The target is the monooxygenase component MmoB/DmpM from Bacillales.

Target sequence: MANERVKLVGPVVRDPELAEALVAAIEADNPGVEVFVDDRGGYIRIHTPQRCRITRKSLQEALGRPITLSRIEPELVSFAGRIRYIGDDEVLFYLERED

Starting binder sequence: HKEYYELDEDSPVYKKAADKVFLVIGSLKKRARRLGLSPKEVRKIYEKKVRKIAKEYGYNEEELLNEFEEYFENMLYLLSRQ

In silico complex, binder last:
Amino acid sequence: MANERVKLVGPVVRDPELAEALVAAIEADNPGVEVFVDDRGGYIRIHTPQRCRITRKSLQEALGRPITLSRIEPELVSFAGRIRYIGDDEVLFYLERED
Amino acid sequence: HKEYYELDEDSPVYKKAADKVFLVIGSLKKRARRLGLSPKEVRKIYEKKVRKIAKEYGYNEEELLNEFEEYFENMLYLLSRQ
């Protein structure tokens, strides 16, 4: 029974190249999950229901160059949900109380 | 009389206002990092700018601030890491 909005989580960025790479990485790292993209010119929201996982490997592949997640973080305008880093290999956006 | 638009993510008015709020968040994040602004200073500037946007687009100031509070607090979190 679909009767309520599912909480969306994920990053907000301004750079279109980074946004495109993030979409590709999120699709690769969250198989079977619908990705919502809201591009308004001033910012781009890239969100998934409940949980959004991004790995350095997938993002690096999408960008076509070596990266570190710590170098990507300054390009985030903000995000929805909570954020957790697993080393420099993975970032997770998630709902409260994921413990 | 003061009548305000309802917050509706699908409305053109909301989309324009939200775009401006996110531009404020992004530009203020960069400025705060560069100048070493405290969280209090950042919030003061942010709220002033968002209240102006609310007036411009016909929204209640407190409602617009509440609408974007999560994004603002998450921006402050990102600043604390950098």

Every structure here is a prediction, and every verdict on binding is computed from those structures rather than measured.

What happens with M75L+L78Q, both in the binder's third helix? Predicted binding is much weaker than for the starting design, our first template. L78 lies against the target's E73, L76, S78 and F79, whereas glutamine hydrogen-bonds to E73 and keeps only the packing on F79. Position 75 only grazes the target with either side chain. Lost hydrophobic packing at 78 is the likely cost, though the edits are not tested separately.

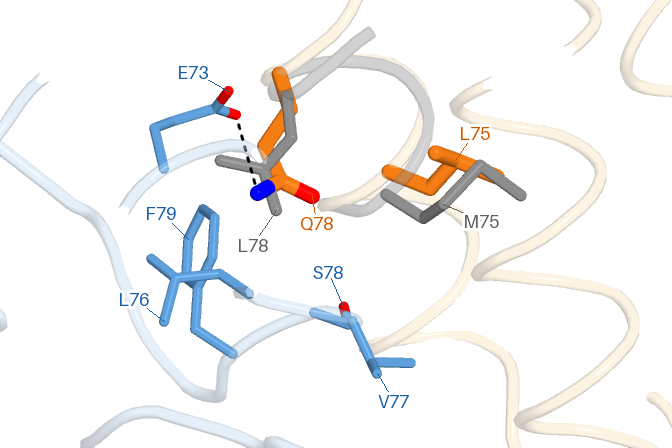
M75L+L78Q beside target E73, L76, V77, S78 and F79, with old side chains in gray, new ones in orange and target residues in blue. Dashes in these pictures mark polar contacts in a single prediction; a bond that most other predictions lack is treated as absent in the text.

How does K30E+Y77W, in the first and third helices, compare? This variant is expected to be a stronger binder and becomes the template. Binder position 30 has no lasting target contact before or after, and tryptophan rests on the target's F79 and I83 just as tyrosine does. A larger ring may cover that hydrophobic patch better, but the charge reversal could also contribute.

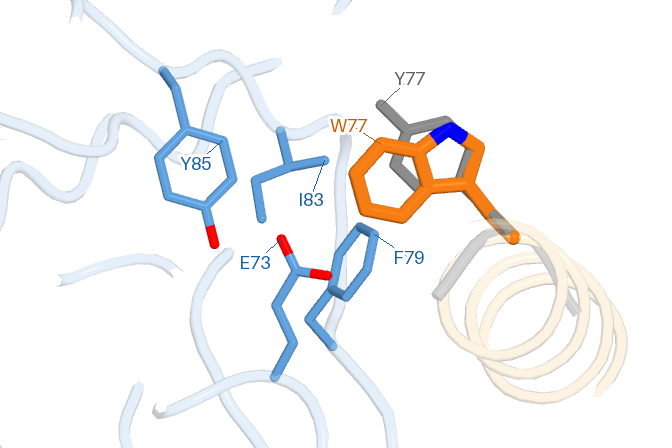
Y77W near target E73, F79, I83 and Y85.

What about L23F, in the first helix? The edit is predicted to be neutral, so the template stays. Leucine has no steady partner in this template, and phenylalanine only brushes the target's R14, apparently too lightly to matter.

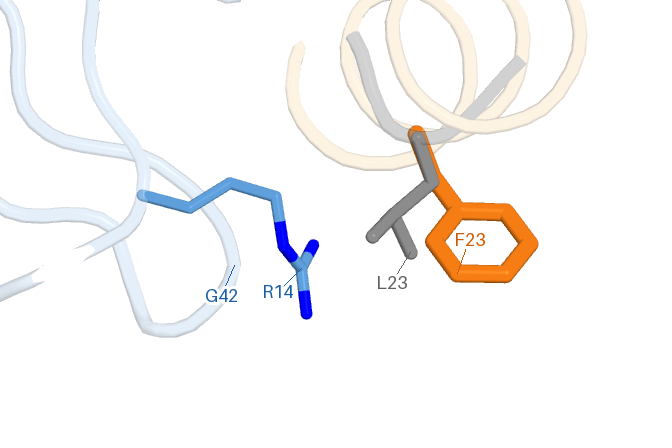
L23F with target R14 and G42.

What does A18I do in the same helix? Predicted binding is essentially unchanged, and the edit is not kept. Alanine makes no steady contact, while isoleucine just reaches the target's Y43 and R45. The binder's K15 and D19 gain polar contacts with target R40, and D19 with Y43, without any net benefit.

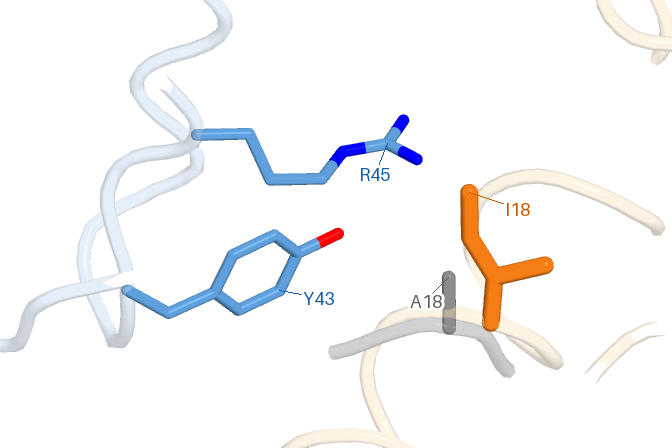
A18I beside target Y43 and R45.

How does the third helix respond to N74M? The variant is expected to be a much weaker binder. The binder's N74 packs on target F79 and hydrogen-bonds to the backbone of F79 and G81. Methionine keeps the packing but has no amide to make those bonds, which probably leaves the target's backbone groups without a partner.

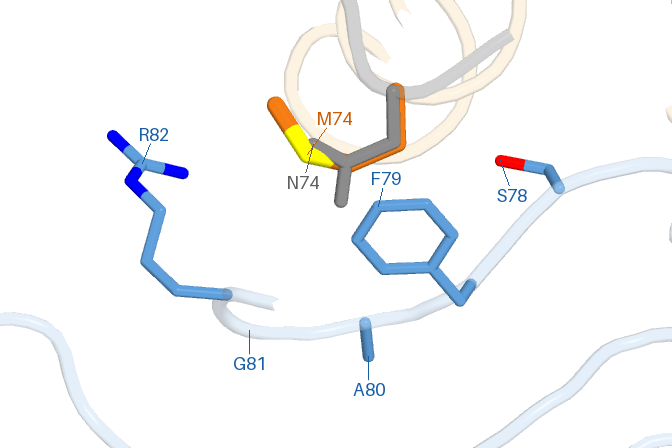
N74M beside the target stretch from S78 to R82.

Where does F22D+I25W, both in the first helix, leave us? Predicted binding is weaker. F22 sits against the target's V12, Y43 and R45; aspartate still touches Y43 and forms salt bridges with R40 and R45, but gives up V12. Tryptophan at 25 keeps isoleucine's contact with target V77 and adds S78, while the binder's Y71 loses its packing on S78. Either lost hydrophobic cover or crowding by the new ring could be responsible.

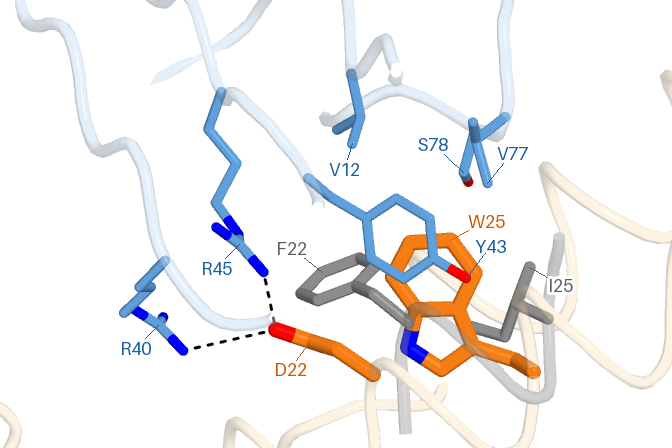
F22D+I25W among target V12, R40, Y43, R45, V77 and S78.

What comes of E63D, which shortens an acidic side chain in the third helix? It is predicted to be beneficial and joins the template. Neither residue has a steady contact with the target. Elsewhere, the binder's K29 replaces I25 against target V77, and the binder's Y71 gains packing on R45, but these shifts offer no clear explanation.

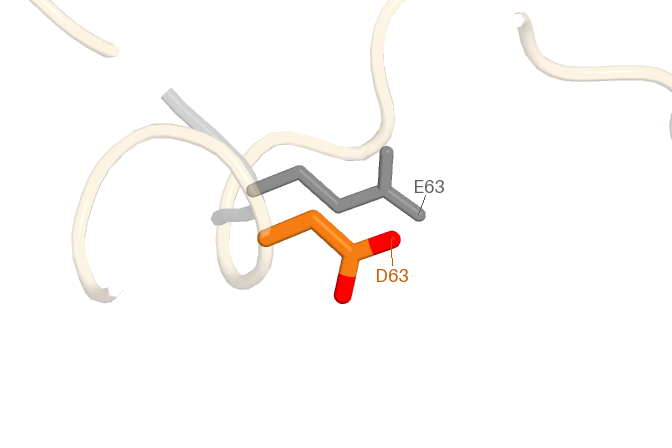
E63D, with no target residue close enough to be drawn.

What is the effect of G26E in the first helix? The edit is predicted to be deleterious. Glycine only skims the target's Y43 and V77, whereas glutamate packs on R14 and Y43, forming a salt bridge with the first and a hydrogen bond with the second. The binder's K29, however, loses its packing on V77. Perhaps glycine allows a close approach that is worth more than the new bonds.

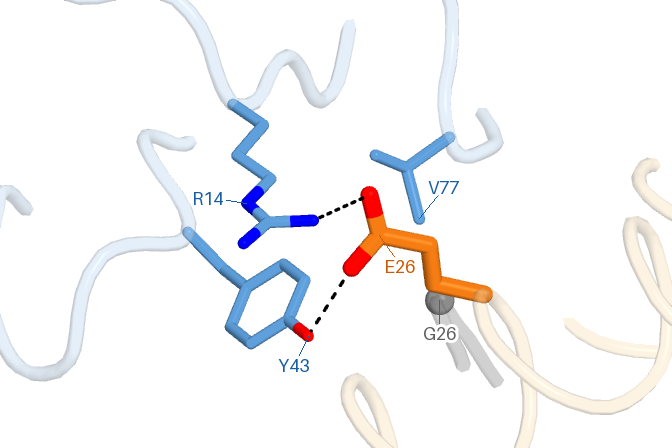
G26E with target R14, Y43 and V77.

How does K15Q+N74L, in the first and third helices, fare? Predicted binding is much weaker. In the template, K15 leans on target R40 and N74 bonds to the backbone of F79 and G81. The variant cannot be placed on the target reliably, so its contacts are unknown. Given N74M, losing the asparagine is a plausible cause, though K15Q may share the blame.

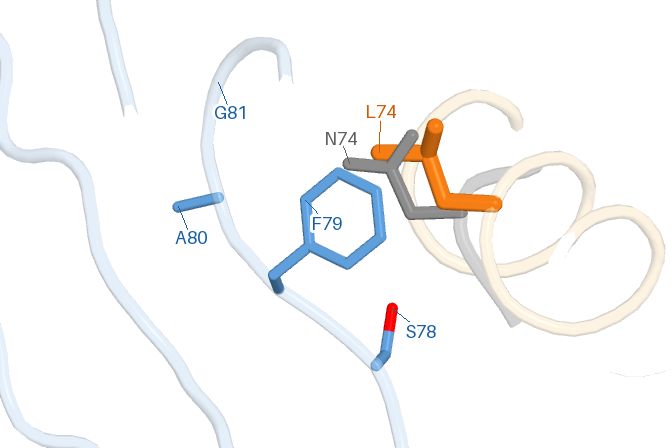
N74L next to target S78, F79, A80 and G81.

What if E9Y, in a binder loop, is paired with L78F? We expect a much weaker binder. E9 has a salt bridge with target R5, and tyrosine finds no steady partner. Phenylalanine at 78 keeps all of leucine's contacts and adds target I83. The missing salt bridge may matter, or the ring may fit poorly despite touching more; this pair cannot tell us which.

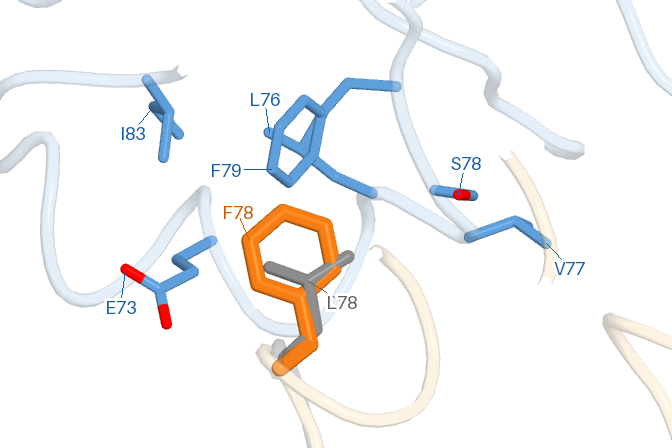
L78F among target E73, L76, V77, S78, F79 and I83.

What does L23Y+G26E do to the first helix's fit? Predicted binding is weaker. Binder position 23 packs on target Y43 as either leucine or tyrosine, and E26 again bonds to R14 and Y43. The binder's K29 loses target V77, and its Y71 loses R45 while gaining packing on H47. Since G26E alone is also predicted to be deleterious, it may account for the result.

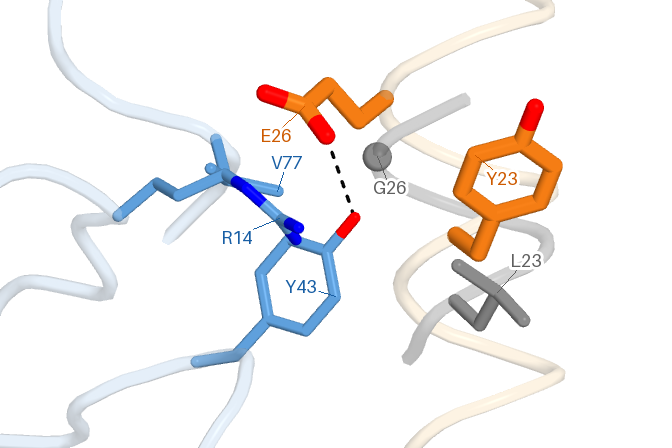
L23Y+G26E near target R14, Y43 and V77.

And L23F+L78R? Together they are predicted to be strongly deleterious. Phenylalanine at 23 reduces the packing on target Y43 to a light touch. Arginine at 78 forms a salt bridge with target E73 and stays on F79, but loses L76 and S78. L23F was neutral on an earlier template, so suspicion falls on the arginine, whose charge may be a poor trade for leucine's packing.

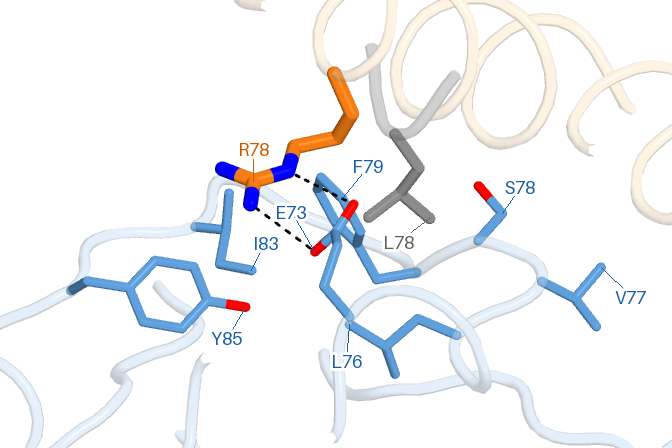
L78R with target E73, L76, V77, S78, F79, I83 and Y85.

What happens with N74Q, which lengthens the amide side chain by one carbon? Predicted binding is much weaker. Glutamine still packs on target F79 and bonds to the backbone of G81, but the bond to the F79 backbone is gone. Methionine loses that bond too, which suggests that the site needs an amide at just asparagine's reach.

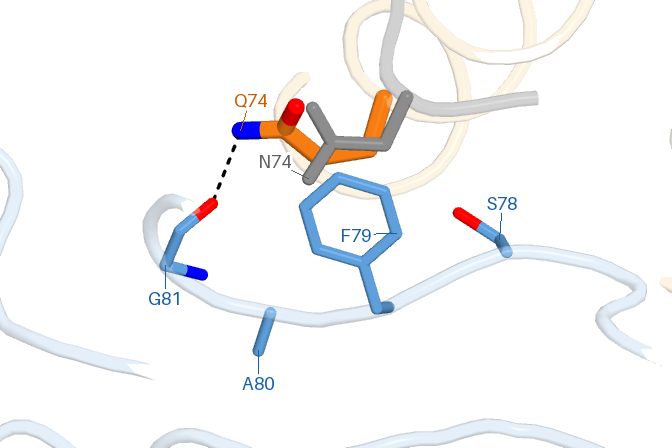
N74Q alongside target S78, F79, A80 and G81.

How does Y71D+N74L, both in the third helix, turn out? This variant is expected to be a much weaker binder, and it has no trustworthy pose. In the template, Y71 packs on the target's V12, R45, S78, F79 and A80, hydrogen-bonds to R45 and H47, and bonds through its backbone to S78. A small, charged aspartate is unlikely to replace that ring, and leucine cannot supply N74's hydrogen bonds. Their separate costs are unknown.

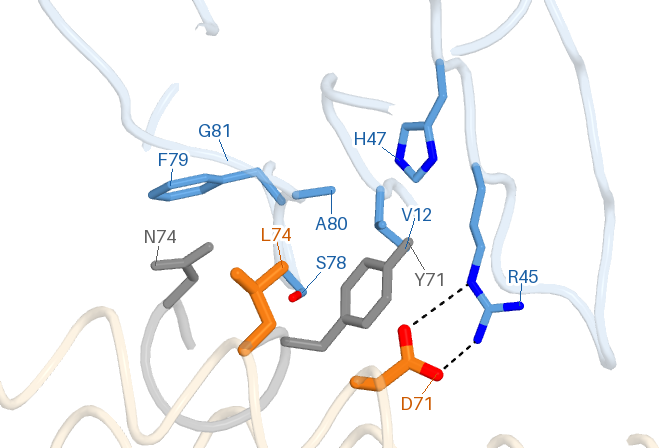
Y71D+N74L with target V12, R45, H47 and S78 to G81.

What follows from D19F+N74I, in the first and third helices? The pair is predicted to be strongly deleterious, again with no dependable placement on the target. The template's D19 packs on target R40 and G41, with a salt bridge to R40 and a hydrogen bond to the G41 backbone. Both edits replace bonding polar groups with hydrophobic ones, though the other variants at 74 suggest that losing the asparagine could be enough.

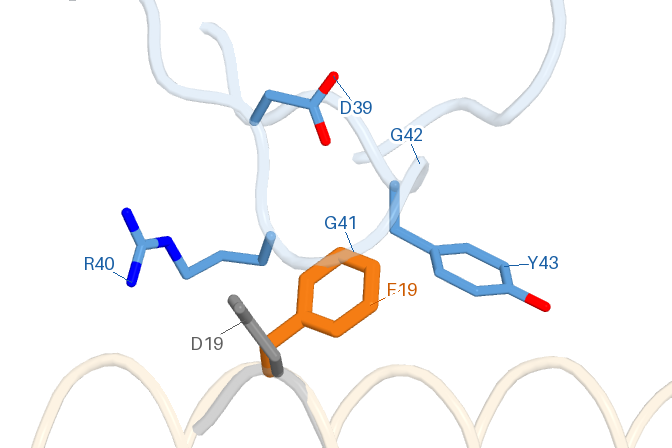
D19F, with the variant laid onto the earlier design's pose, near target D39 to Y43.

What does A18E+F22M bring to the first helix? Predicted binding is stronger, and both edits enter the template. A18 hardly reaches target R40, whereas glutamate forms salt bridges with R40 and R45. Methionine at 22 gives up phenylalanine's packing on those arginines but holds on to V12 and Y43, and the binder's D19 gains contacts with Y43. Unlike F22D+I25W, this pair engages the arginines while keeping V12 covered, which may explain the gain, although neither edit is tested alone.

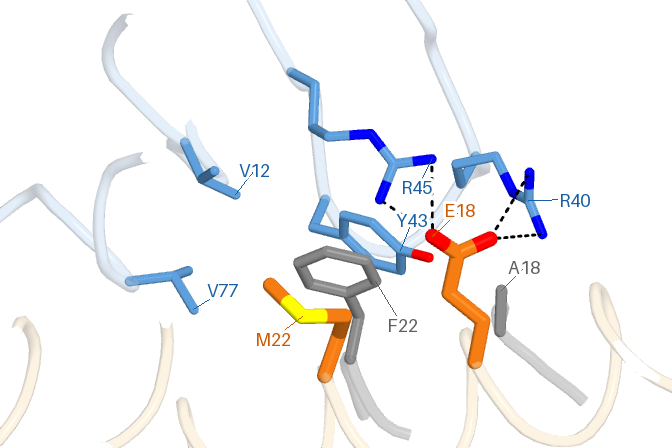
A18E+F22M among target V12, R40, Y43, R45 and V77.

That template is the best design overall. It carries A18E, F22M, K30E, E63D and Y77W, has a confidently modelled interface, and is expected to be a much stronger binder than the starting design.

Final binder sequence: HKEYYELDEDSPVYKKAEDKVMLVIGSLKERARRLGLSPKEVRKIYEKKVRKIAKEYGYNEEDLLNEFEEYFENMLWLLSRQ

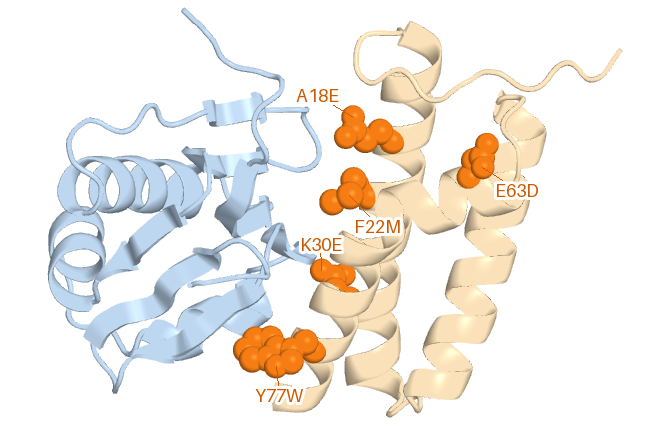
The whole final complex, with the target in pale blue, the binder in pale orange and side chains that differ from the start as orange spheres.

So what does this target want from a binder? The predictions favor a third helix laid against the target's S78 to G81, with asparagine at 74 bonding to the backbone. That is the clearest requirement, since even glutamine is predicted to bind much more weakly. Around it, the favored design has tyrosine at 71 over target V12 and F79, tryptophan at 77 on F79 and I83, and leucine at 78 against L76 and F79, though the evidence for these comes from paired edits. The binder's E70 and R81, never varied, form salt bridges with target K7 and E73.

In the first helix, the predictions favor acidic residues at 18 and 19 facing the target's R40 and R45, a hydrophobic side chain at 22 on V12 and Y43, and glycine at 26, with K29 bonding to the target backbone around P74. They give no reason to add bulk at 23. They argue against replacing N74 or L78, putting glutamate at 26, or trading hydrophobic packing for a salt bridge.